Client: Which surface of the target, a bacterial histidine kinase, does this antibody Fv cover?

Target: MSVNELDKLIKDIVVLATELKNKFTHEVSAPVNYACIFAQKQEEYEDLIRAAARLDTVIMEMTNGLLFELAGIETMSGTLKLLKIRQPDPTRPERGYADFTVADFSGFKQAYLNKTGFKLIVRPQLKMEMIELM

Starting antibody: VH: EVQLVQSGAEVKKPGESLKISCKGSGYTLKYQWIGWVRQMPGKGLEWMGIINVDDSDTRYSPSFQGQVTISADKSISTAYLQWSSLKASDTAMYYCARQDWEEGSLDFWGQGTLVTVSS VL: DIQMTQSPSSLSASVGDRVTITCRASQSVYNRLNWYQQKPGKAPKLLIYAASSLFSGVPSRFSGSGSGTDFTLTISSLQPEDFATYYCQQSQSLPLTFGQGTKVEVK

Predicted structure:
């Protein structure tokens, strides 16, 4: 897999995530801060991480895959600087996802958390809360 | 290739101070959270707290708040666990482990440091 | 604090047996549940994260299931190297908390 093919895959994932966000929330201006690719098999995983290492990135090993700090990829929802490539996981059939930064998270939480398909995710060591749209 | 190497076993008397270490390699400091886990003889695992080695942001279990000090020296990629005055009840195995910031799992563990506190 | 209760506290099994260990949280932890294996004198090893996801290098005979408050670790066909103590651990909130452990012994 070439760097250009990886770049396109990342941008495609962000497009789909942005369309979902804009369809179900009013947060149309929220910038992307993180994207994740789910490898579907081990060979693809290895190809993806080889391609990502060519982006002059900082590699960090995590429980579920490798985290890359990118110089920046311009997407429809802003400059992406964090990418995760996850190991194959049969319980996660999706191609990827992206996270977005909400300026007024408390207001967002009150507006959407009790609606169908919205789920609170907590990452306590980062002092971080997130809301997932399912 | 993440590796955590802990300092060696310690035999101490009540009232003495102690600082044990956990040196990490094979990762980028910015996102590394090192947790400490106590295991008393014949007992289960207890999470004591966590530190980000890069900026020293530290969180304690309420059970250990004020009982120990967790610190780090980022220049040598090392986290520390410290007692100002040891008690016999501090006798235990102490593990450091990297805590994944996304999943919260303890995915890489040090080999453990046995601390024995007896008169 | 979220309390984690494992059962049984111990069990005896033979090689080839299907082993099931359960873990119950005092409140919902969603899928934020991890499983560890520990052998005497050794550090624990991560087996399962996110309730059901297999950590790299862990044999496929290990599996996890459940969500919310009730979780299960299954060893489909016990091997000699699987005699150990198993711990669940929630990562939904601080402090992180472990179950009390389940010792799997030779029958």

Consultant: It covers the strand and loop from I59 to N64, the basic pair K84 and R86, and a stretch around Q125. Every structure and binding outcome here is a computer prediction, with no laboratory measurement. Numbering runs sequentially along each chain, and residues without a heavy-chain or light-chain label are the target's.

Client: What does heavy-chain Y31W/R98P do in the first round?

Consultant: The tyrosine rests on M60 and L67, and the arginine hydrogen-bonds to E61's backbone. The pair ranks about level with the start, which remains the baseline, our best design so far. Tryptophan lies against I59 and proline makes no lasting contact, suggesting the arginine's bond is dispensable.

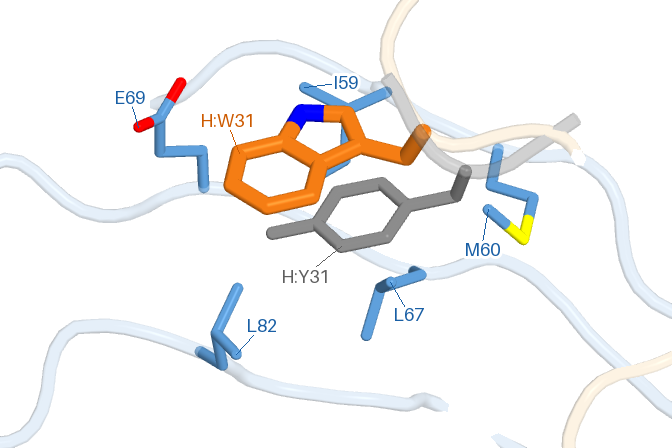
Heavy-chain Y31W near I59, M60 and L67, with the old side chain gray, the new orange and target residues blue. Here and below, any dashes link polar atoms that lie close in one sampled model; the text goes by what most predictions agree on, which may be fewer bonds.

Client: And heavy-chain R98Y/F108N?

Consultant: Both original residues touch E61. This ranks lower, with no reliable placement of the antibody. Losing the phenylalanine's packing may hurt, as may fitting in a tyrosine.

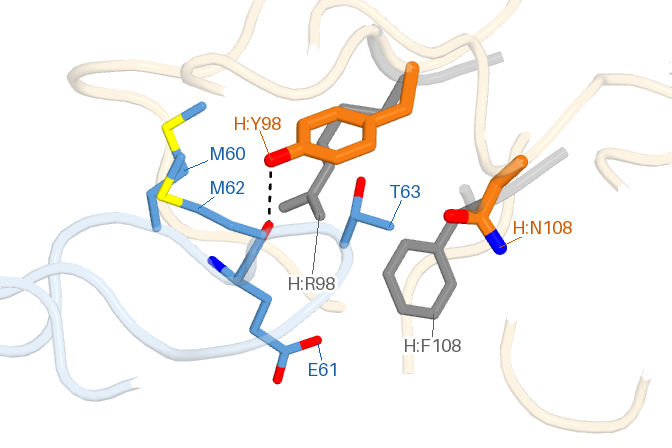
Heavy-chain R98Y/F108N beside M60 through T63.

Client: What about heavy-chain I50T/G104S?

Consultant: Isoleucine packs against Q125, which the glycine only grazes. The ranking hardly moves, so neither change stays. Serine hydrogen-bonds to Q125 while threonine nearly loses touch, perhaps an even trade.

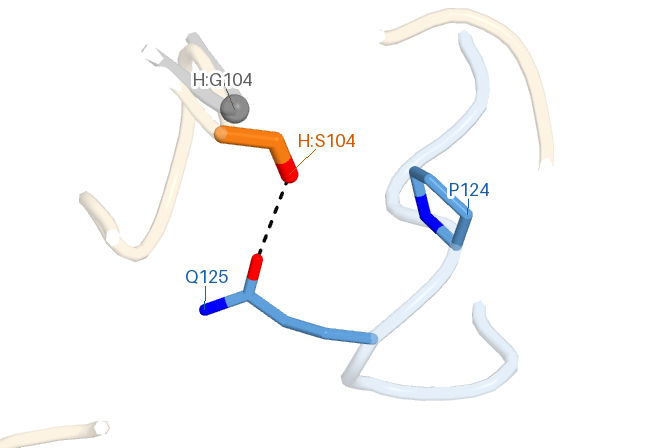
Heavy-chain G104S beside P124 and Q125.

Client: How does heavy-chain D100N/light-chain Q92W fare?

Consultant: The aspartate sits against M62 and hydrogen-bonds to T63 and Q125; the glutamine brushes P124. The variant ranks far lower and has no dependable pose. The lost charge or the added bulk could be responsible.

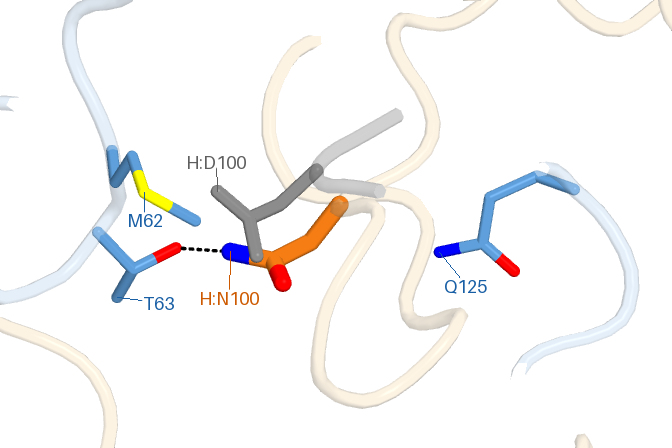
Heavy-chain D100N with M62, T63 and Q125.

Client: Light-chain Y49L?

Consultant: This framework tyrosine leans on T63 and N64. The result is roughly a tie, leaving the baseline unchanged. Leucine covers the same residues, so the ring seems unnecessary.

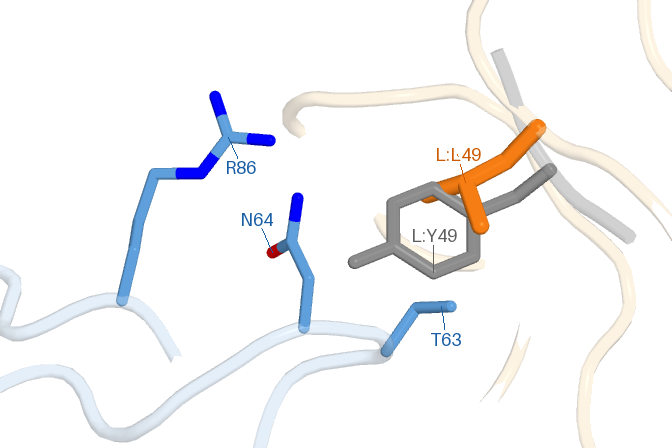
Light-chain Y49L near T63, N64 and R86.

Client: What happens with heavy-chain W101Q/S105I?

Consultant: In CDR-H3, the tryptophan contacts M62 and L126, and the serine hydrogen-bonds to T63. Replacing both ranks far lower, leaving the pose uncertain. Hydrophobic packing, the small polar contact, or both probably matter.

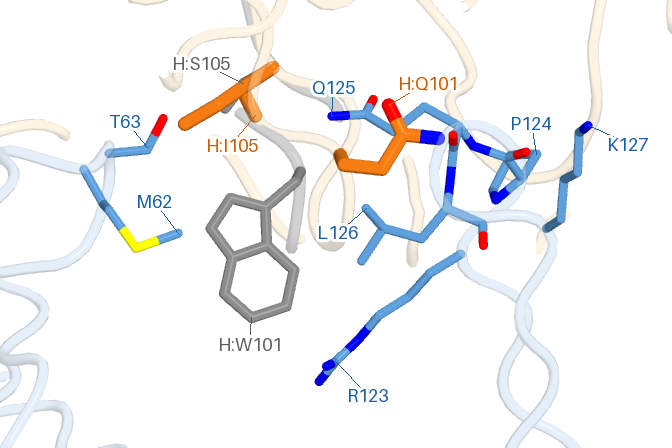
Heavy-chain W101Q/S105I laid onto the baseline pose, near M62, T63 and L126.

Client: And heavy-chain D107Q/light-chain S56Y?

Consultant: The aspartate hydrogen-bonds to T63's backbone and side chain, while the serine scarcely reaches Q87. This round ranks lower, without a trustworthy structure. Disturbing the hold on T63 is plausible, though the tyrosine could also be at fault.

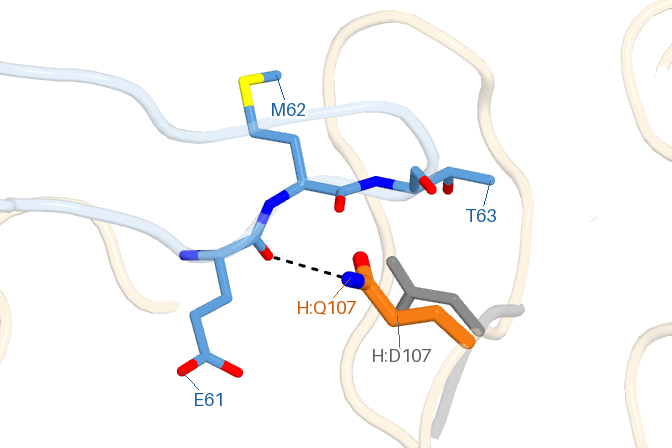
Heavy-chain D107Q beside E61, M62 and T63.

Client: What comes of light-chain F55R/S91N?

Consultant: The phenylalanine rests on T63, and the serine skims P124. The pair ranks higher and becomes the baseline. Both new residues make only glancing contact, but heavy-chain D100 gains a hydrogen bond to T63 and heavy-chain W101 reaches Y34. The benefit may be indirect, and neither change can be credited alone.

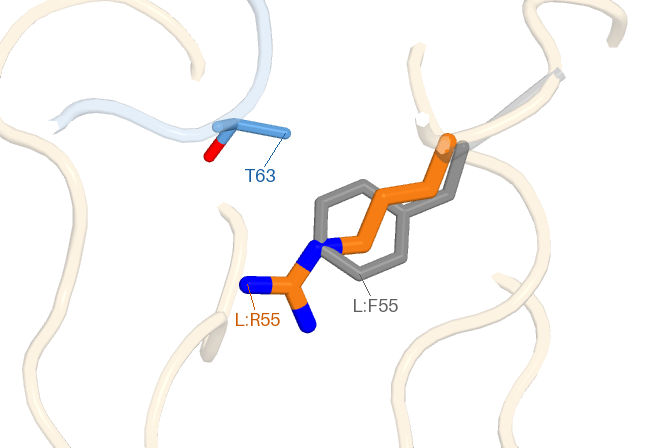
Light-chain F55R next to T63.

Client: From there, heavy-chain T28S?

Consultant: The threonine touches I59, and their backbones share a hydrogen bond. Serine ranks about the same and is not kept. Both contacts persist, so the methyl group apparently adds little.

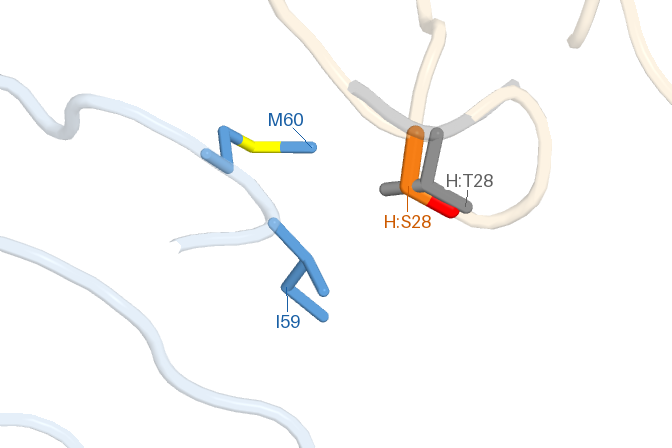
Heavy-chain T28S alongside I59 and M60.

Client: How about heavy-chain R98Q/light-chain Y49W?

Consultant: The arginine now meets M60 as well as E61's backbone; the tyrosine covers T63 and hydrogen-bonds to N64. This ranks far lower, with no credible pose to inspect. Tryptophan might crowd the loop, but the glutamine's effect cannot be separated out.

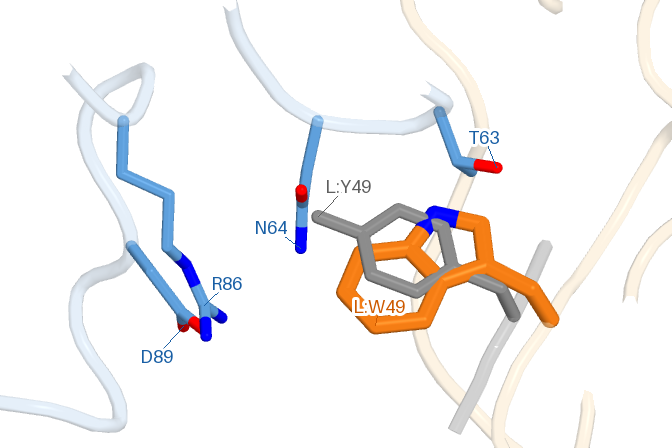
Light-chain Y49W near T63, N64, R86 and D89.

Client: And light-chain Y49P/L94V?

Consultant: That tyrosine lies on T63 and N64, the leucine on P124. Together the changes rank lower. Valine retains P124, while proline keeps only T63 and might distort the framework backbone.

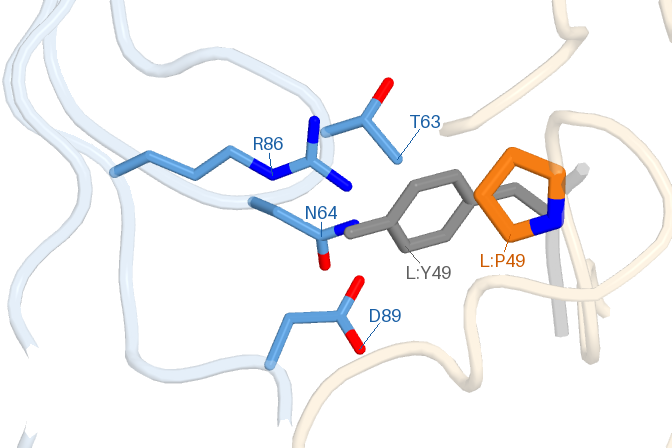
Light-chain Y49P beside T63 and N64.

Client: What does heavy-chain E102T/light-chain Y49L do?

Consultant: The glutamate forms salt bridges with K84 and R123 and hydrogen bonds with Y34 and Y97; the tyrosine still contacts T63 and N64. The variant ranks higher, and both changes carry forward. Threonine nestles against Y34, M62 and K84, hydrogen-bonding to K84, while leucine retains T63. Since the leucine alone was neutral earlier, the threonine's compact fit is the likelier cause.

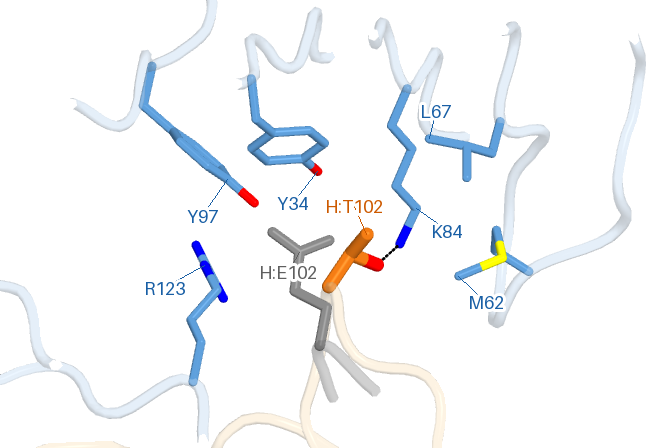
Heavy-chain E102T among Y34, M62, K84, Y97 and R123.

Client: Heavy-chain Y31F?

Consultant: On this baseline, the tyrosine lies across M60, L67 and L82 and hydrogen-bonds to E69. Phenylalanine ranks lower. It keeps the hydrophobic contacts but loses E69, which points to the hydroxyl. That bond was absent from the starting design, where tryptophan was tolerated.

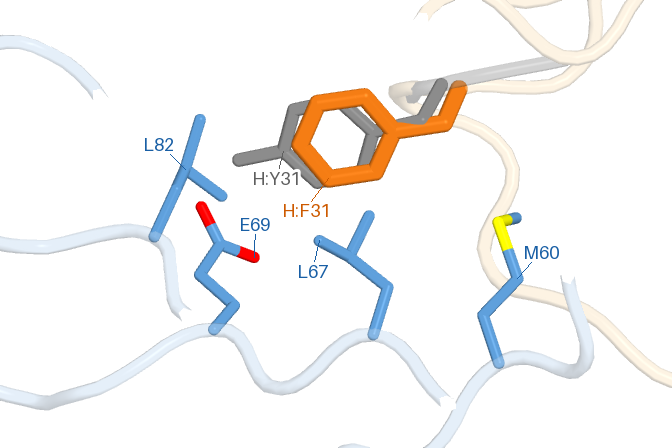
Heavy-chain Y31F with M60, L67, E69 and L82.

Client: What about light-chain Y30W?

Consultant: This CDR-L1 tyrosine touches K119 and L120. The change ranks lower, although tryptophan also reaches L113 and F118. Heavy-chain D100 loses a salt bridge to K84, so extra bulk here may unsettle the central contacts.

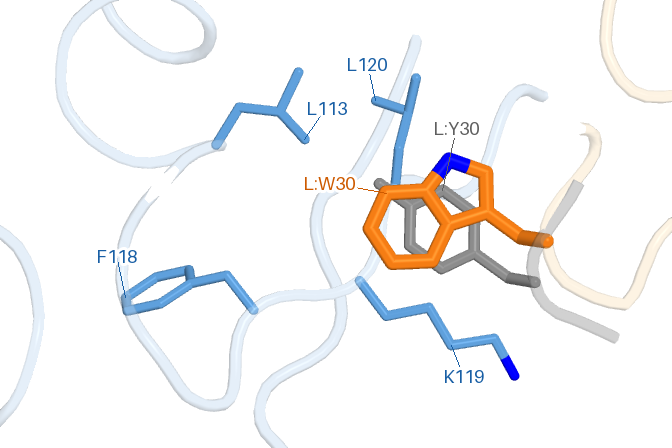
Light-chain Y30W near L113, F118, K119 and L120.

Client: And heavy-chain Q99F/T102E?

Consultant: The glutamine rests on Q125, and the threonine on Y34, M62 and K84. This combination ranks lower than the baseline. Phenylalanine finds no stable partner, and glutamate recovers its salt bridges while heavy-chain D100 loses its own. The two acids may compete for K84.

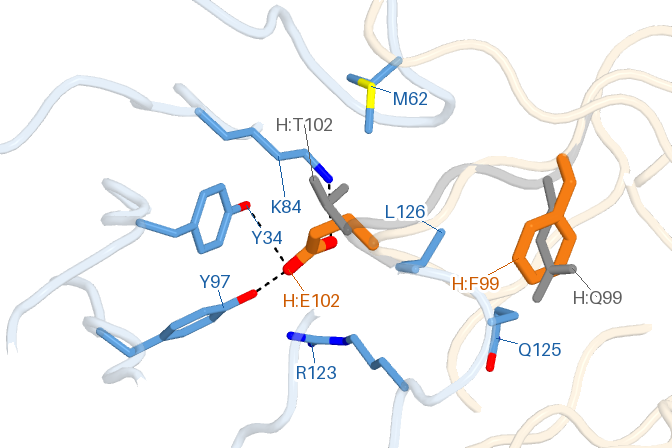
Heavy-chain Q99F/T102E with Y34, K84, R123 and Q125.

Client: How does light-chain S53A fare?

Consultant: The serine hydrogen-bonds to D89. With alanine, the design ranks lower. It merely brushes R86 and D89, so the missing hydroxyl probably explains the drop.

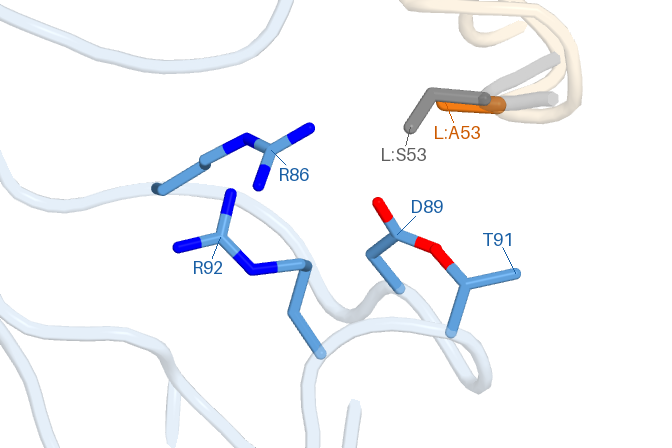
Light-chain S53A near R86, D89 and T91.

Client: What about heavy-chain Q99F alone?

Consultant: The glutamine's contact is again Q125. This ranks higher and becomes the baseline. Phenylalanine has no persistent target contact, so direct interactions do not explain the gain. Heavy-chain E103 newly packs against T63 and R86, perhaps because CDR-H3 is reshaped. The result also implicates the restored glutamate in the earlier pair's decline.

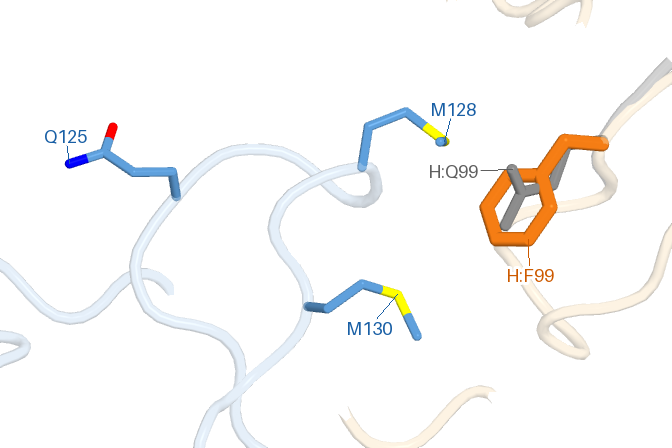
Heavy-chain Q99F near Q125, M128 and M130.

Client: Which design is best overall?

Consultant: The one carrying heavy-chain Q99F/E102T and light-chain Y49L/F55R/S91N. It ranks far higher than the start, with a confidently predicted interface.

Its sequence: VH: EVQLVQSGAEVKKPGESLKISCKGSGYTLKYQWIGWVRQMPGKGLEWMGIINVDDSDTRYSPSFQGQVTISADKSISTAYLQWSSLKASDTAMYYCARFDWTEGSLDFWGQGTLVTVSS VL: DIQMTQSPSSLSASVGDRVTITCRASQSVYNRLNWYQQKPGKAPKLLILAASSLRSGVPSRFSGSGSGTDFTLTISSLQPEDFATYYCQQNQSLPLTFGQGTKVEVK

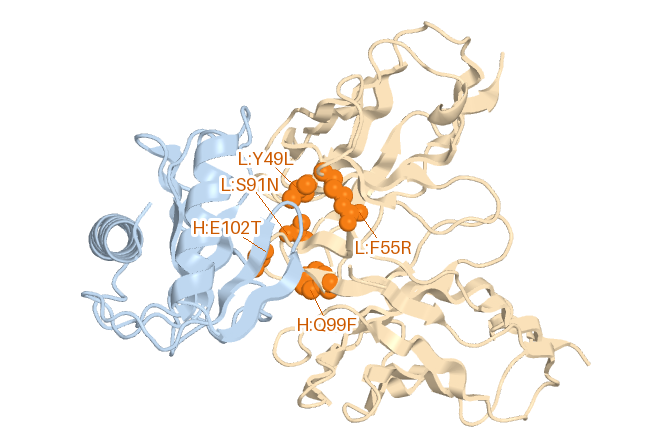
The final complex, with the target pale blue, the antibody pale orange and side chains differing from the start as orange spheres.

Client: So what does this target want from a binder?

Consultant: The predictions favor an interface centered on CDR-H3. Heavy-chain W101 supplies a large hydrophobic face for Y34, M62, L67, L82 and M128. Acidic heavy-chain D100 and E103 pair with K84, the latter also with R86, while heavy-chain D100, S105 and D107 hydrogen-bond to T63. These roles rest on modelled contacts and, at most, paired changes.

More direct comparisons favor threonine over glutamate at heavy-chain 102, phenylalanine at heavy-chain 99, and hydroxyls on heavy-chain Y31 and light-chain S53, facing E69 and D89. Leucine suffices at light-chain 49, and light-chain F55R/S91N is supported as a pair.

The predictions argue against removing those hydroxyls or placing tryptophan at light-chain 30. Less certainly, they discourage proline or tryptophan at light-chain 49 and amides in place of heavy-chain D100, W101 or D107. Extra contacts or salt bridges at one position do not guarantee better predicted binding.